An arginine, one of an adjacent pair in a loop that leads into a helix, is the most distinctive residue of this site on a GNAT family acetyltransferase from Gammaproteobacteria. The binder is a helical miniprotein of 88 residues. All structures and binding effects described here are model predictions, and none is an experimental finding.

Target sequence: MNISITSATLNDVIAITALTHELGYAANETKTQEWLTYILNSATHAVLIAVSGEALCGWIVVEKRISLEAGFKAEITGLVVSTQHRRAGVGNKLVQAAQVWATDLGLTRLAVHSNTTRDASHSFYQSLGFALKKTSHNYEKTI

Starting binder sequence: SEEEKNAKYLGEAADIVNDVQILIGKMEQAGLTEESLDELDKARDESADEMLKIAAKANKSTKKLIQLLIQFMRNKVYDAADEYEAQQ

Co-folded model of the target and the binder:
Amino acid sequence: MNISITSATLNDVIAITALTHELGYAANETKTQEWLTYILNSATHAVLIAVSGEALCGWIVVEKRISLEAGFKAEITGLVVSTQHRRAGVGNKLVQAAQVWATDLGLTRLAVHSNTTRDASHSFYQSLGFALKKTSHNYEKTI
Amino acid sequence: SEEEKNAKYLGEAADIVNDVQILIGKMEQAGLTEESLDELDKARDESADEMLKIAAKANKSTKKLIQLLIQFMRNKVYDAADEYEAQQ
Repeated sequence: MNISITSATLNDVIAITALTHELGYAANETKTQEWLTYILNSATHAVLIAVSGEALCGWIVVEKRISLEAGFKAEITGLVVSTQHRRAGVGNKLVQAAQVWATDLGLTRLAVHSNTTRDASHSFYQSLGFALKKTSHNYEKTI
Repeated sequence: SEEEKNAKYLGEAADIVNDVQILIGKMEQAGLTEESLDELDKARDESADEMLKIAAKANKSTKKLIQLLIQFMRNKVYDAADEYEAQQ
């Protein structure tokens, strides 16, 4: 049975919630419906789902982002694959579909948020001859 | 075919990412601790190493996608650490 990629709709809320919860995230249908509704009404977001027959096998969220200093890019912000569909190519199809979505919007970069301080082992980069030049941090305040 | 091999490589990398997300989910359900964060750090590093080995076999475009997935996986572990810090 083949896996197809389509855009999510509000008819997928129950299946998306179940899959998200299966992976241990604190999901419920009300929150999922609220967040999916926001994303589906956004011209800068896509939620793509992988389907095999009637089964939802996974989903990916991709967003068009802009920074004044570096321009537009597409960013993957979520990727989930059903434990029942490991080694079935679901992740490959989802990532490829996110790339197609970005290309169709005229974007040339597909990215993920990076944090250099947290991303790299200092000893790994030193073994390759790199020196620490810059660090960055994320801060959050509950409002 | 070459396309089929690279699709398999990307799929394997995505499966590793998903395995790390499952581990995070289990630990969050149990309540994050310093010990579980240490375990997540080790899983992150081991998974990144495995994914880099897969990337080394892949063509240029697939390698870039796998490297992007490595960053995505790292960010999920960082998010868990941030959640723990916010609760302290």

That arginine, target R86, initially forms a salt bridge with binder D19. Binder helix 1 runs past this loop, while helix 3 lies against the target's strands and reaches R118 and D119. Each mutant is built on and compared with the template, the best design up to that point.

## Mutant 1: L68N/K76R

In silico, L68N/K76R should sharply lower affinity for the target. In the template, L68 of helix 3 rests on target L110, A111 and V112, while binder K76 only grazes target Y25 and T77. The mutant yields no reliable model of the complex. A polar amide plausibly suits the hydrophobic patch poorly, but the two mutations cannot be judged separately. Neither is kept.

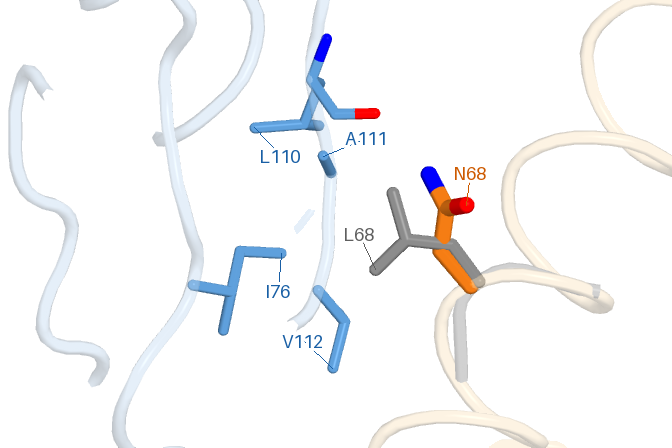
L68N overlaid on the template's pose near target I76, L110, A111 and V112, with the old side chain gray, the new one orange and target residues blue. These views use one predicted model apiece and draw its polar contacts as dashes; a bond that most other predictions lack is treated as absent in the text.

## Mutant 2: G11D

The G11D variant of the binder gains predicted affinity. Glycine at this helix 1 position scarcely reaches target N92. Aspartate hydrogen bonds to the backbone of target G89, V90, G91 and N92, where the loop turns into a helix. The first turn of a helix exposes amide NH groups, and the carboxylate probably caps them. Elsewhere, binder E85 gains a salt bridge with target R118, and binder Q71 loses contact with target S114. G11D becomes the template.

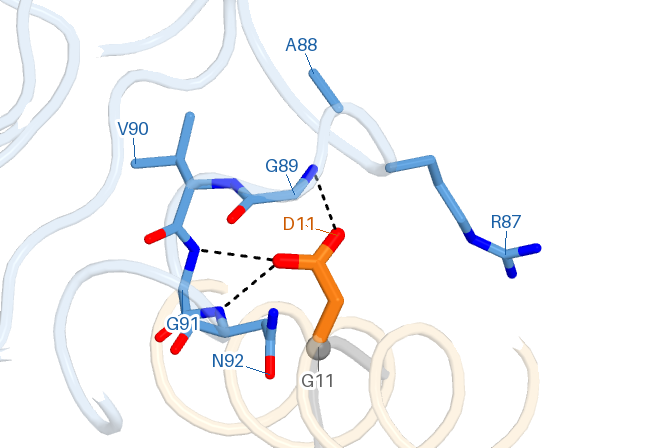
G11D beside target residues R87 through N92.

## Mutant 3: L65D/F72M

Relative to the template, L65D/F72M seems to disfavor complex formation in the model. In helix 3, D65 still touches target V95 and hydrogen bonds to Q99, which leucine lay against. F72 spans target I76, T77, G78, L79 and V112, whereas methionine loses I76 and T77. Either a charge beside a valine or the loss of the broad aromatic ring could be responsible. The template is unchanged.

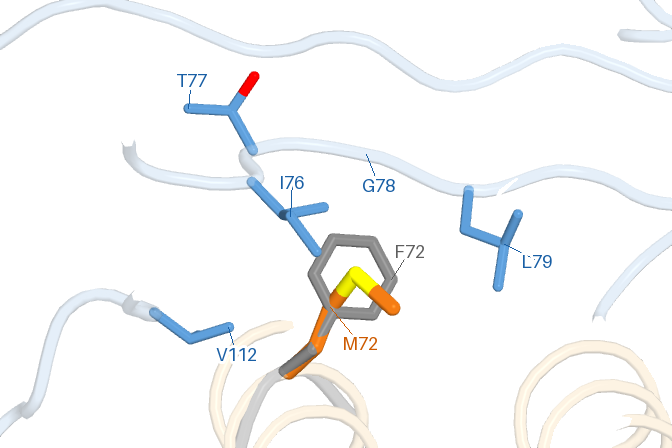
F72M with target I76, T77, G78, L79 and V112.

## Mutant 4: A14V

A14V pushes predicted binding essentially nowhere. Alanine in helix 1 sits against target G91, and valine reaches L79 as well. Binder D15 picks up contact with target R87, but binder D11 and L69 lose their packing on target N92 and V95, respectively. There appears to be room for a slightly larger side chain, with no net benefit. A14 stays.

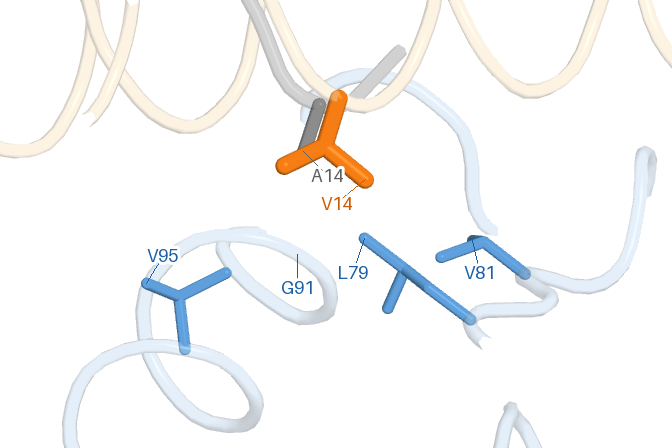
A14V near target L79, V81, G91 and V95.

## Mutant 5: N18H

Once N18H is introduced, the binder is expected to become much weaker. N18 in helix 1 lies against target V81 and hydrogen bonds to its backbone. Histidine retains that bond, adds hydrogen bonds to target T83 and touches L23 and S82. However, binder D11, L65 and F72 each lose some packing. The bulkier ring may disturb how the helices sit, outweighing its local gains. N18 is retained.

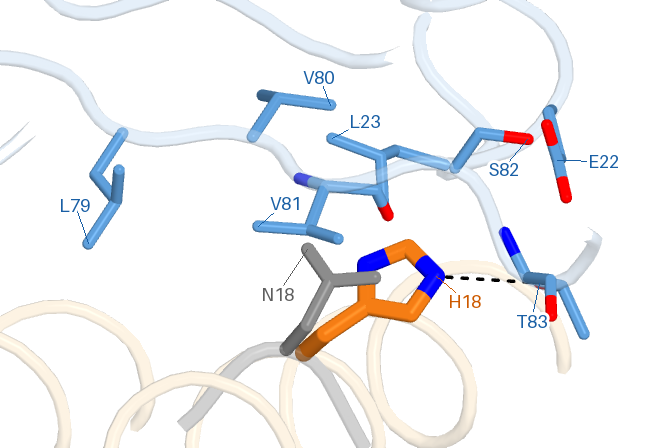
N18H among target L23, V80, V81, S82 and T83.

## Mutant 6: I22A

The I22A variant will presumably show computed binding on par with the template. Isoleucine in helix 1 contacts target L23 and T83, while alanine only brushes L23. Binder L65 also loses contact with target Q99. Since the truncation costs so little, the packing at position 22 seems to contribute little. The mutation is not carried forward.

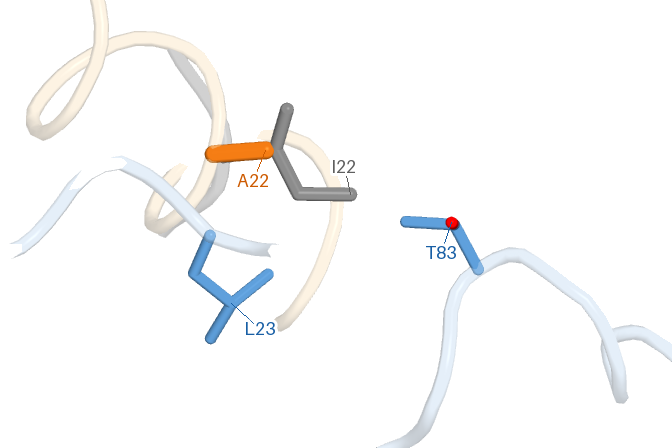
I22A beside target L23 and T83.

## Mutant 7: Q21N

In silico, Q21N should greatly lower affinity for the target. Q21 in helix 1 hydrogen bonds to the backbone of target L79. Asparagine keeps this bond and adds hydrogen bonds and packing with target Y25, but binder Q29 loses its hold on target G24. The shorter side chain may satisfy its partners only by shifting the helix, although the contacts do not clearly account for so large a drop. Q21 remains.

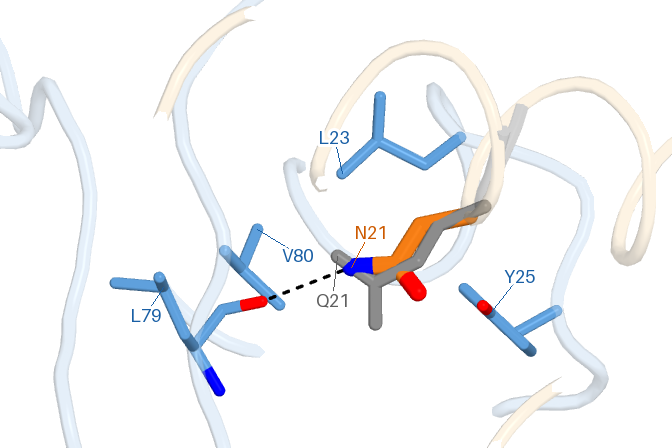
Q21N with target L23, Y25, L79 and V80.

## Mutant 8: D11E

The D11E variant loses affinity in the prediction. Glutamate makes the same backbone hydrogen bonds to target G89 through N92, but leans on R87 in place of N92. Binder Q21 and Q71 gain contacts, while binder Q29 loses packing on target G24 and the salt bridge from binder E85 to target R118 disappears. With charge unchanged, the likely cost is the extra methylene, which makes the cap longer and more flexible. D11 is kept.

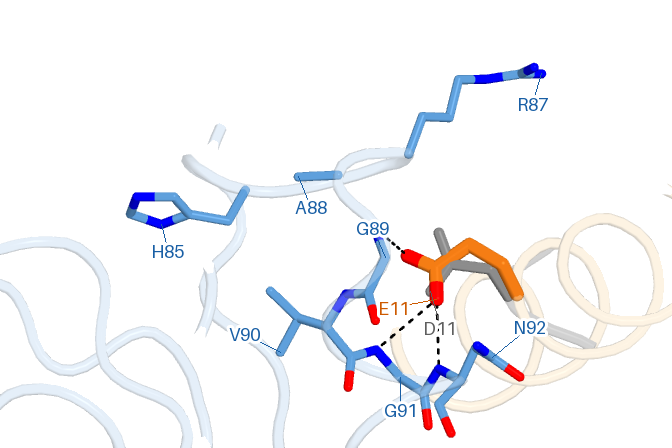
D11E beside target H85 and R87 through N92.

## Mutant 9: L68I

Relative to the template, L68I is predicted to favor complex formation. Isoleucine touches the same target residues as leucine: L110, A111 and V112. Binder Q71 regains contact with target S114, and binder E85 loses its salt bridge with target R118. These changes do not explain the gain, though a β-branched side chain may fit the strand surface better. L68I joins G11D in the template.

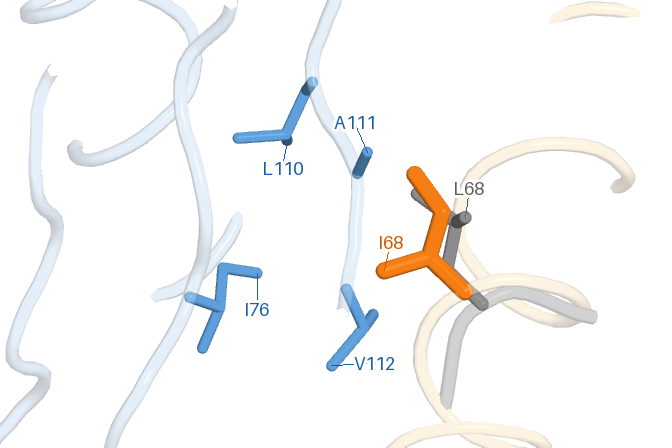
L68I against target I76, L110, A111 and V112.

## Mutant 10: I68L/R74Q

I68L/R74Q pushes modelled binding steeply downward. Leucine returns to the same patch on target L110, A111 and V112. Also in helix 3, R74 lightly touches target D119, whereas glutamine makes no lasting contact. Binder E85 recovers its salt bridge, but binder D11 loses a hydrogen bond to the backbone of target A88. Reversing the previous gain presumably explains part of the drop, and removing a positive charge near D119 may add to it. Both mutations are discarded.

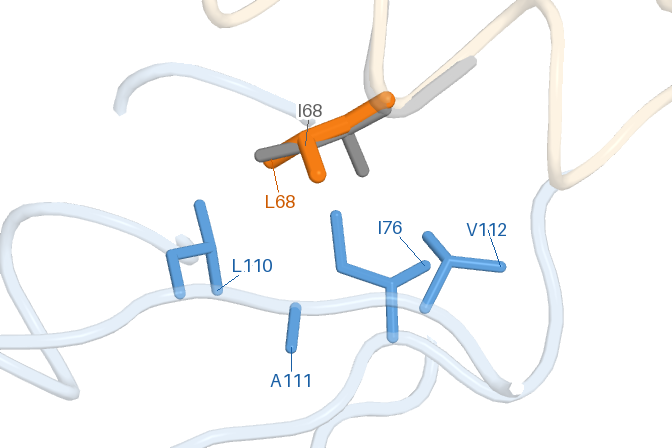
I68L against target I76, L110, A111 and V112.

## Mutant 11: N18D/A81G

Once N18D/A81G is introduced, the model predicts a far weaker binder. D18 preserves the hydrogen bond to the backbone of target V81 and adds a salt bridge with R86. In helix 3, glycine gives up the contact of binder A81 with target K134. Aspartate may crowd negative charge near binder D15 and D19, and glycine tends to destabilize helices, so either could outweigh the new salt bridge. The template stands.

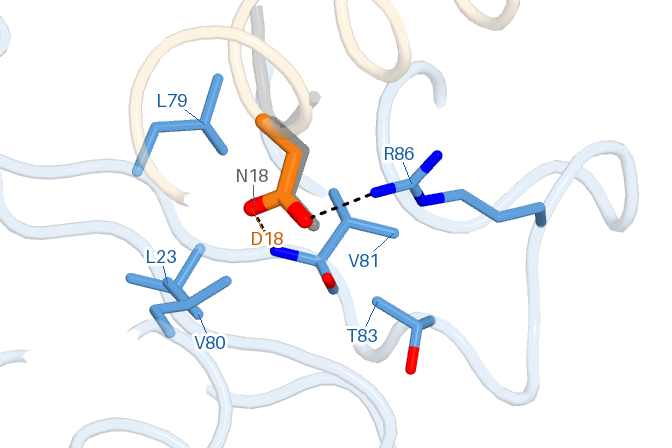
N18D with target L23, V80, V81, T83 and R86.

## Mutant 12: G25N/I68V

The G25N/I68V variant will presumably show much stronger computed binding than the template. Binder G25 in helix 1 hardly meets target L23 and G24. Asparagine hydrogen bonds to the L23 backbone and lies against target G24 and Y25. Valine at position 68 keeps only the contact with target A111. Binder Q21 also gains a hydrogen bond to target Y25, and binder E85 pairs with target R118 again. Filling the space left by glycine is an attractive explanation, but neither mutation is tested alone. Both enter the template.

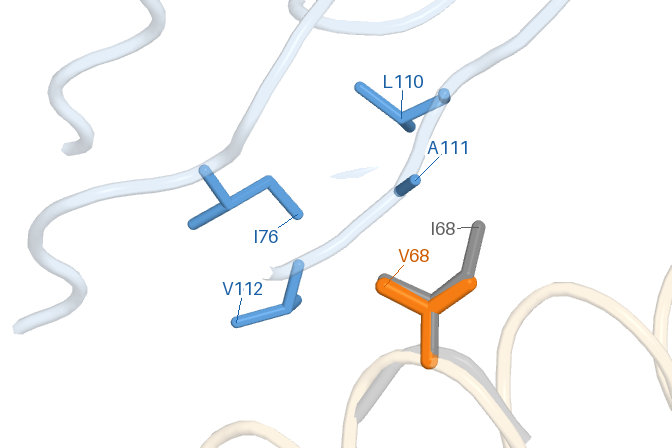
I68V near target I76, L110, A111 and V112.

## Mutant 13: L37M

In silico, L37M should not appreciably alter affinity for the target. L37 in helix 2 has only glancing contact with target H137, and methionine has no persistent contact. The position seems too peripheral for this hydrophobic exchange to matter. L37 stays.

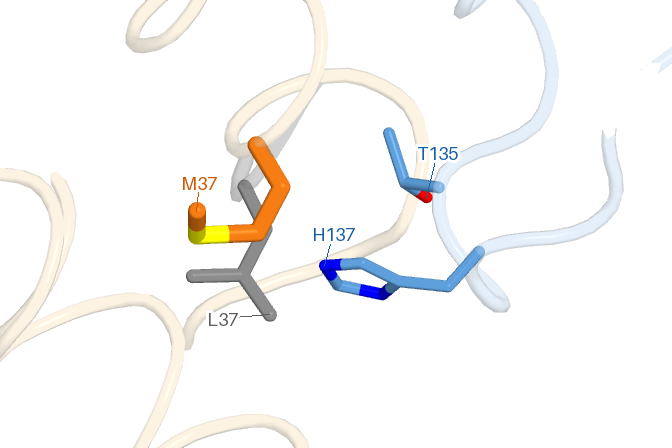
L37M near target T135 and H137.

## Mutant 14: N18L

The N18L variant loses a great deal of predicted affinity. Leucine touches target L23, V81, T83 and R86 but cannot hydrogen bond to the V81 backbone. Binder E12 and F72 also lose contact with target R87 and T77, respectively. Leaving a backbone group unpaired is probably costly. Yet the histidine and aspartate mutants keep that bond and also fare poorly, which suggests that size and charge matter too. N18 is retained.

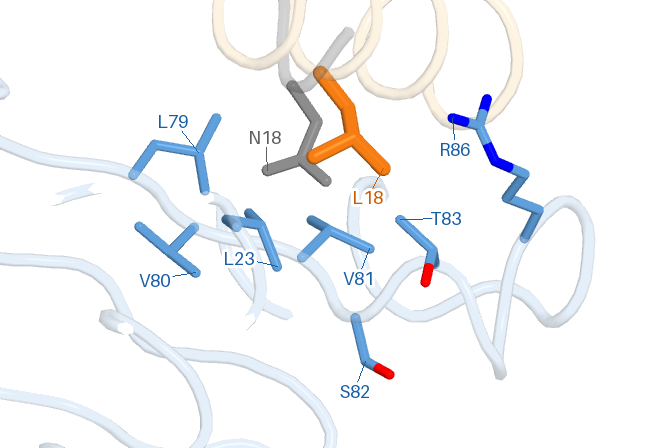
N18L among target L23, V81, S82, T83 and R86.

## Mutant 15: L65K/F72M

Relative to the template, L65K/F72M seems to strongly disfavor complex formation in the model. Lysine still touches target V95 and hydrogen bonds to Q96 and Q99. Methionine keeps target I76, L79 and V112 but loses T77 and G78. Binder L10 and L69 lose packing on the target helix as well. As in mutant 3, new polar bonds apparently fail to replace hydrophobic packing. Both mutants combine F72M with a charge at position 65, so the cause remains unresolved. Neither mutation is adopted.

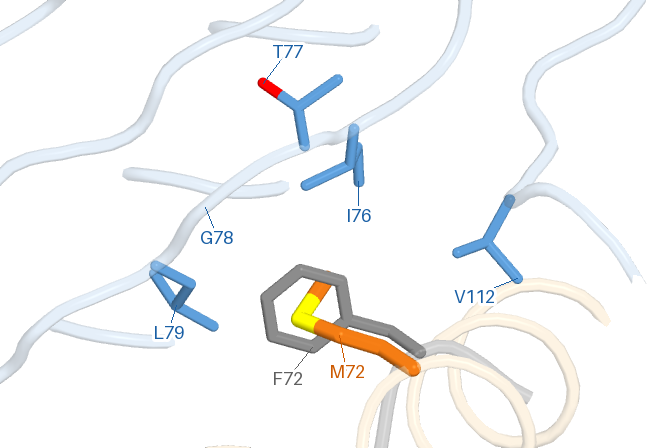
F72M with target I76, T77, G78, L79 and V112.

## Mutant 16: E34R

E34R leaves predicted binding about where it is. Glutamate in helix 2 hydrogen bonds to target H137, while arginine finds no stable partner. Binder Y78 gains a hydrogen bond to the backbone of target D119, and binder E85 loses its salt bridge. Tolerance of a charge reversal suggests that the bond to H137 is dispensable. E34 stays.

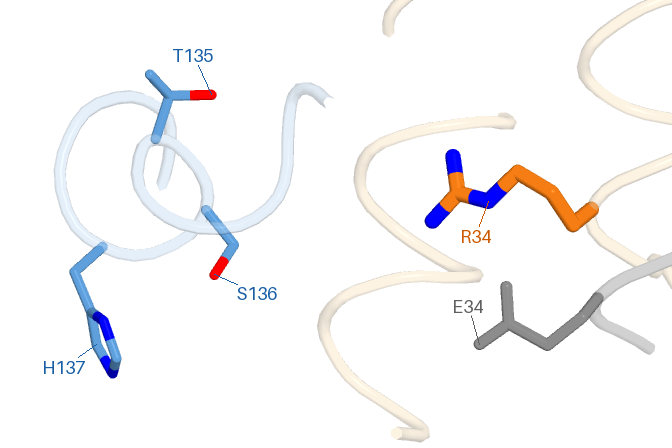
E34R near target T135, S136 and H137.

## Mutant 17: D11H

Once D11H is introduced, the binder is predicted to become much weaker. In the template, D11 hydrogen bonds to the target backbone from A88 through N92. With histidine, the complex cannot be modelled with confidence. A bulky, mostly neutral ring probably cannot replace a compact carboxylate in this cradle of amides. D11 is kept.

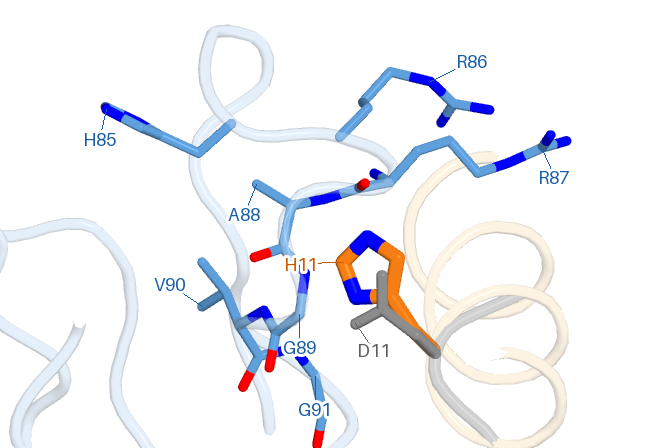
D11H overlaid on the template's pose beside target residues H85 through G91.

## Final design

The best design is mutant 12, which carries G11D/G25N/L68V relative to the start. Its predicted binding is far better than that of the starting binder, and its interface is modelled with confidence.

Final binder sequence: SEEEKNAKYLDEAADIVNDVQILINKMEQAGLTEESLDELDKARDESADEMLKIAAKANKSTKKLIQVLIQFMRNKVYDAADEYEAQQ

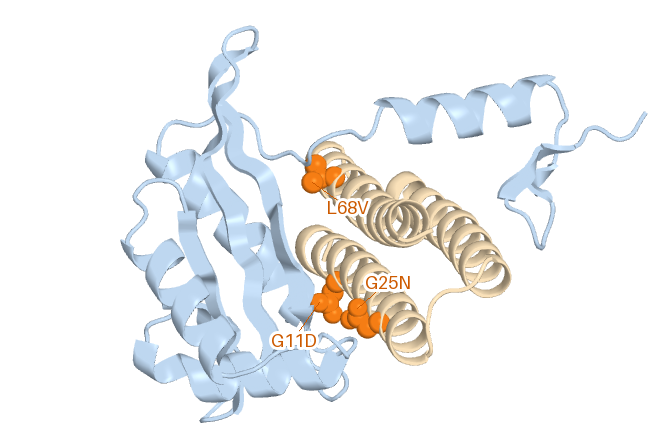
The final complex, with the target pale blue, the binder pale orange and the side chains that differ from the start shown as orange spheres.

## What the target favors

Along binder helix 1, the predictions favor polar side chains of the right length paired with the target backbone. Position 11 prefers aspartate to cap the helix beginning after target G89, with glycine and glutamate poorer and histidine far poorer. Position 18 favors asparagine against target V81, and position 21 favors glutamine reaching target L79 and Y25. Asparagine at position 25 engages target L23 through Y25, although its benefit is seen only together with V68.

Along helix 3, the predictions favor a hydrophobic face: L65 on target V95, F72 across the strands, and β-branched isoleucine or valine at position 68 near target A111. Keeping R74 near target D119 and alanine at binder position 81 is prudent, though the evidence for these, as for L65 and F72, comes from double mutants. Positions 14, 22, 34 and 37 tolerate the substitutions tried.

The predictions argue against polar or charged residues on the hydrophobic face, and against changing the length or charge of the backbone-binding side chains at positions 11, 18 and 21. Added contacts alone are a poor guide, since several mutants gain hydrogen bonds or a salt bridge and still lose predicted affinity.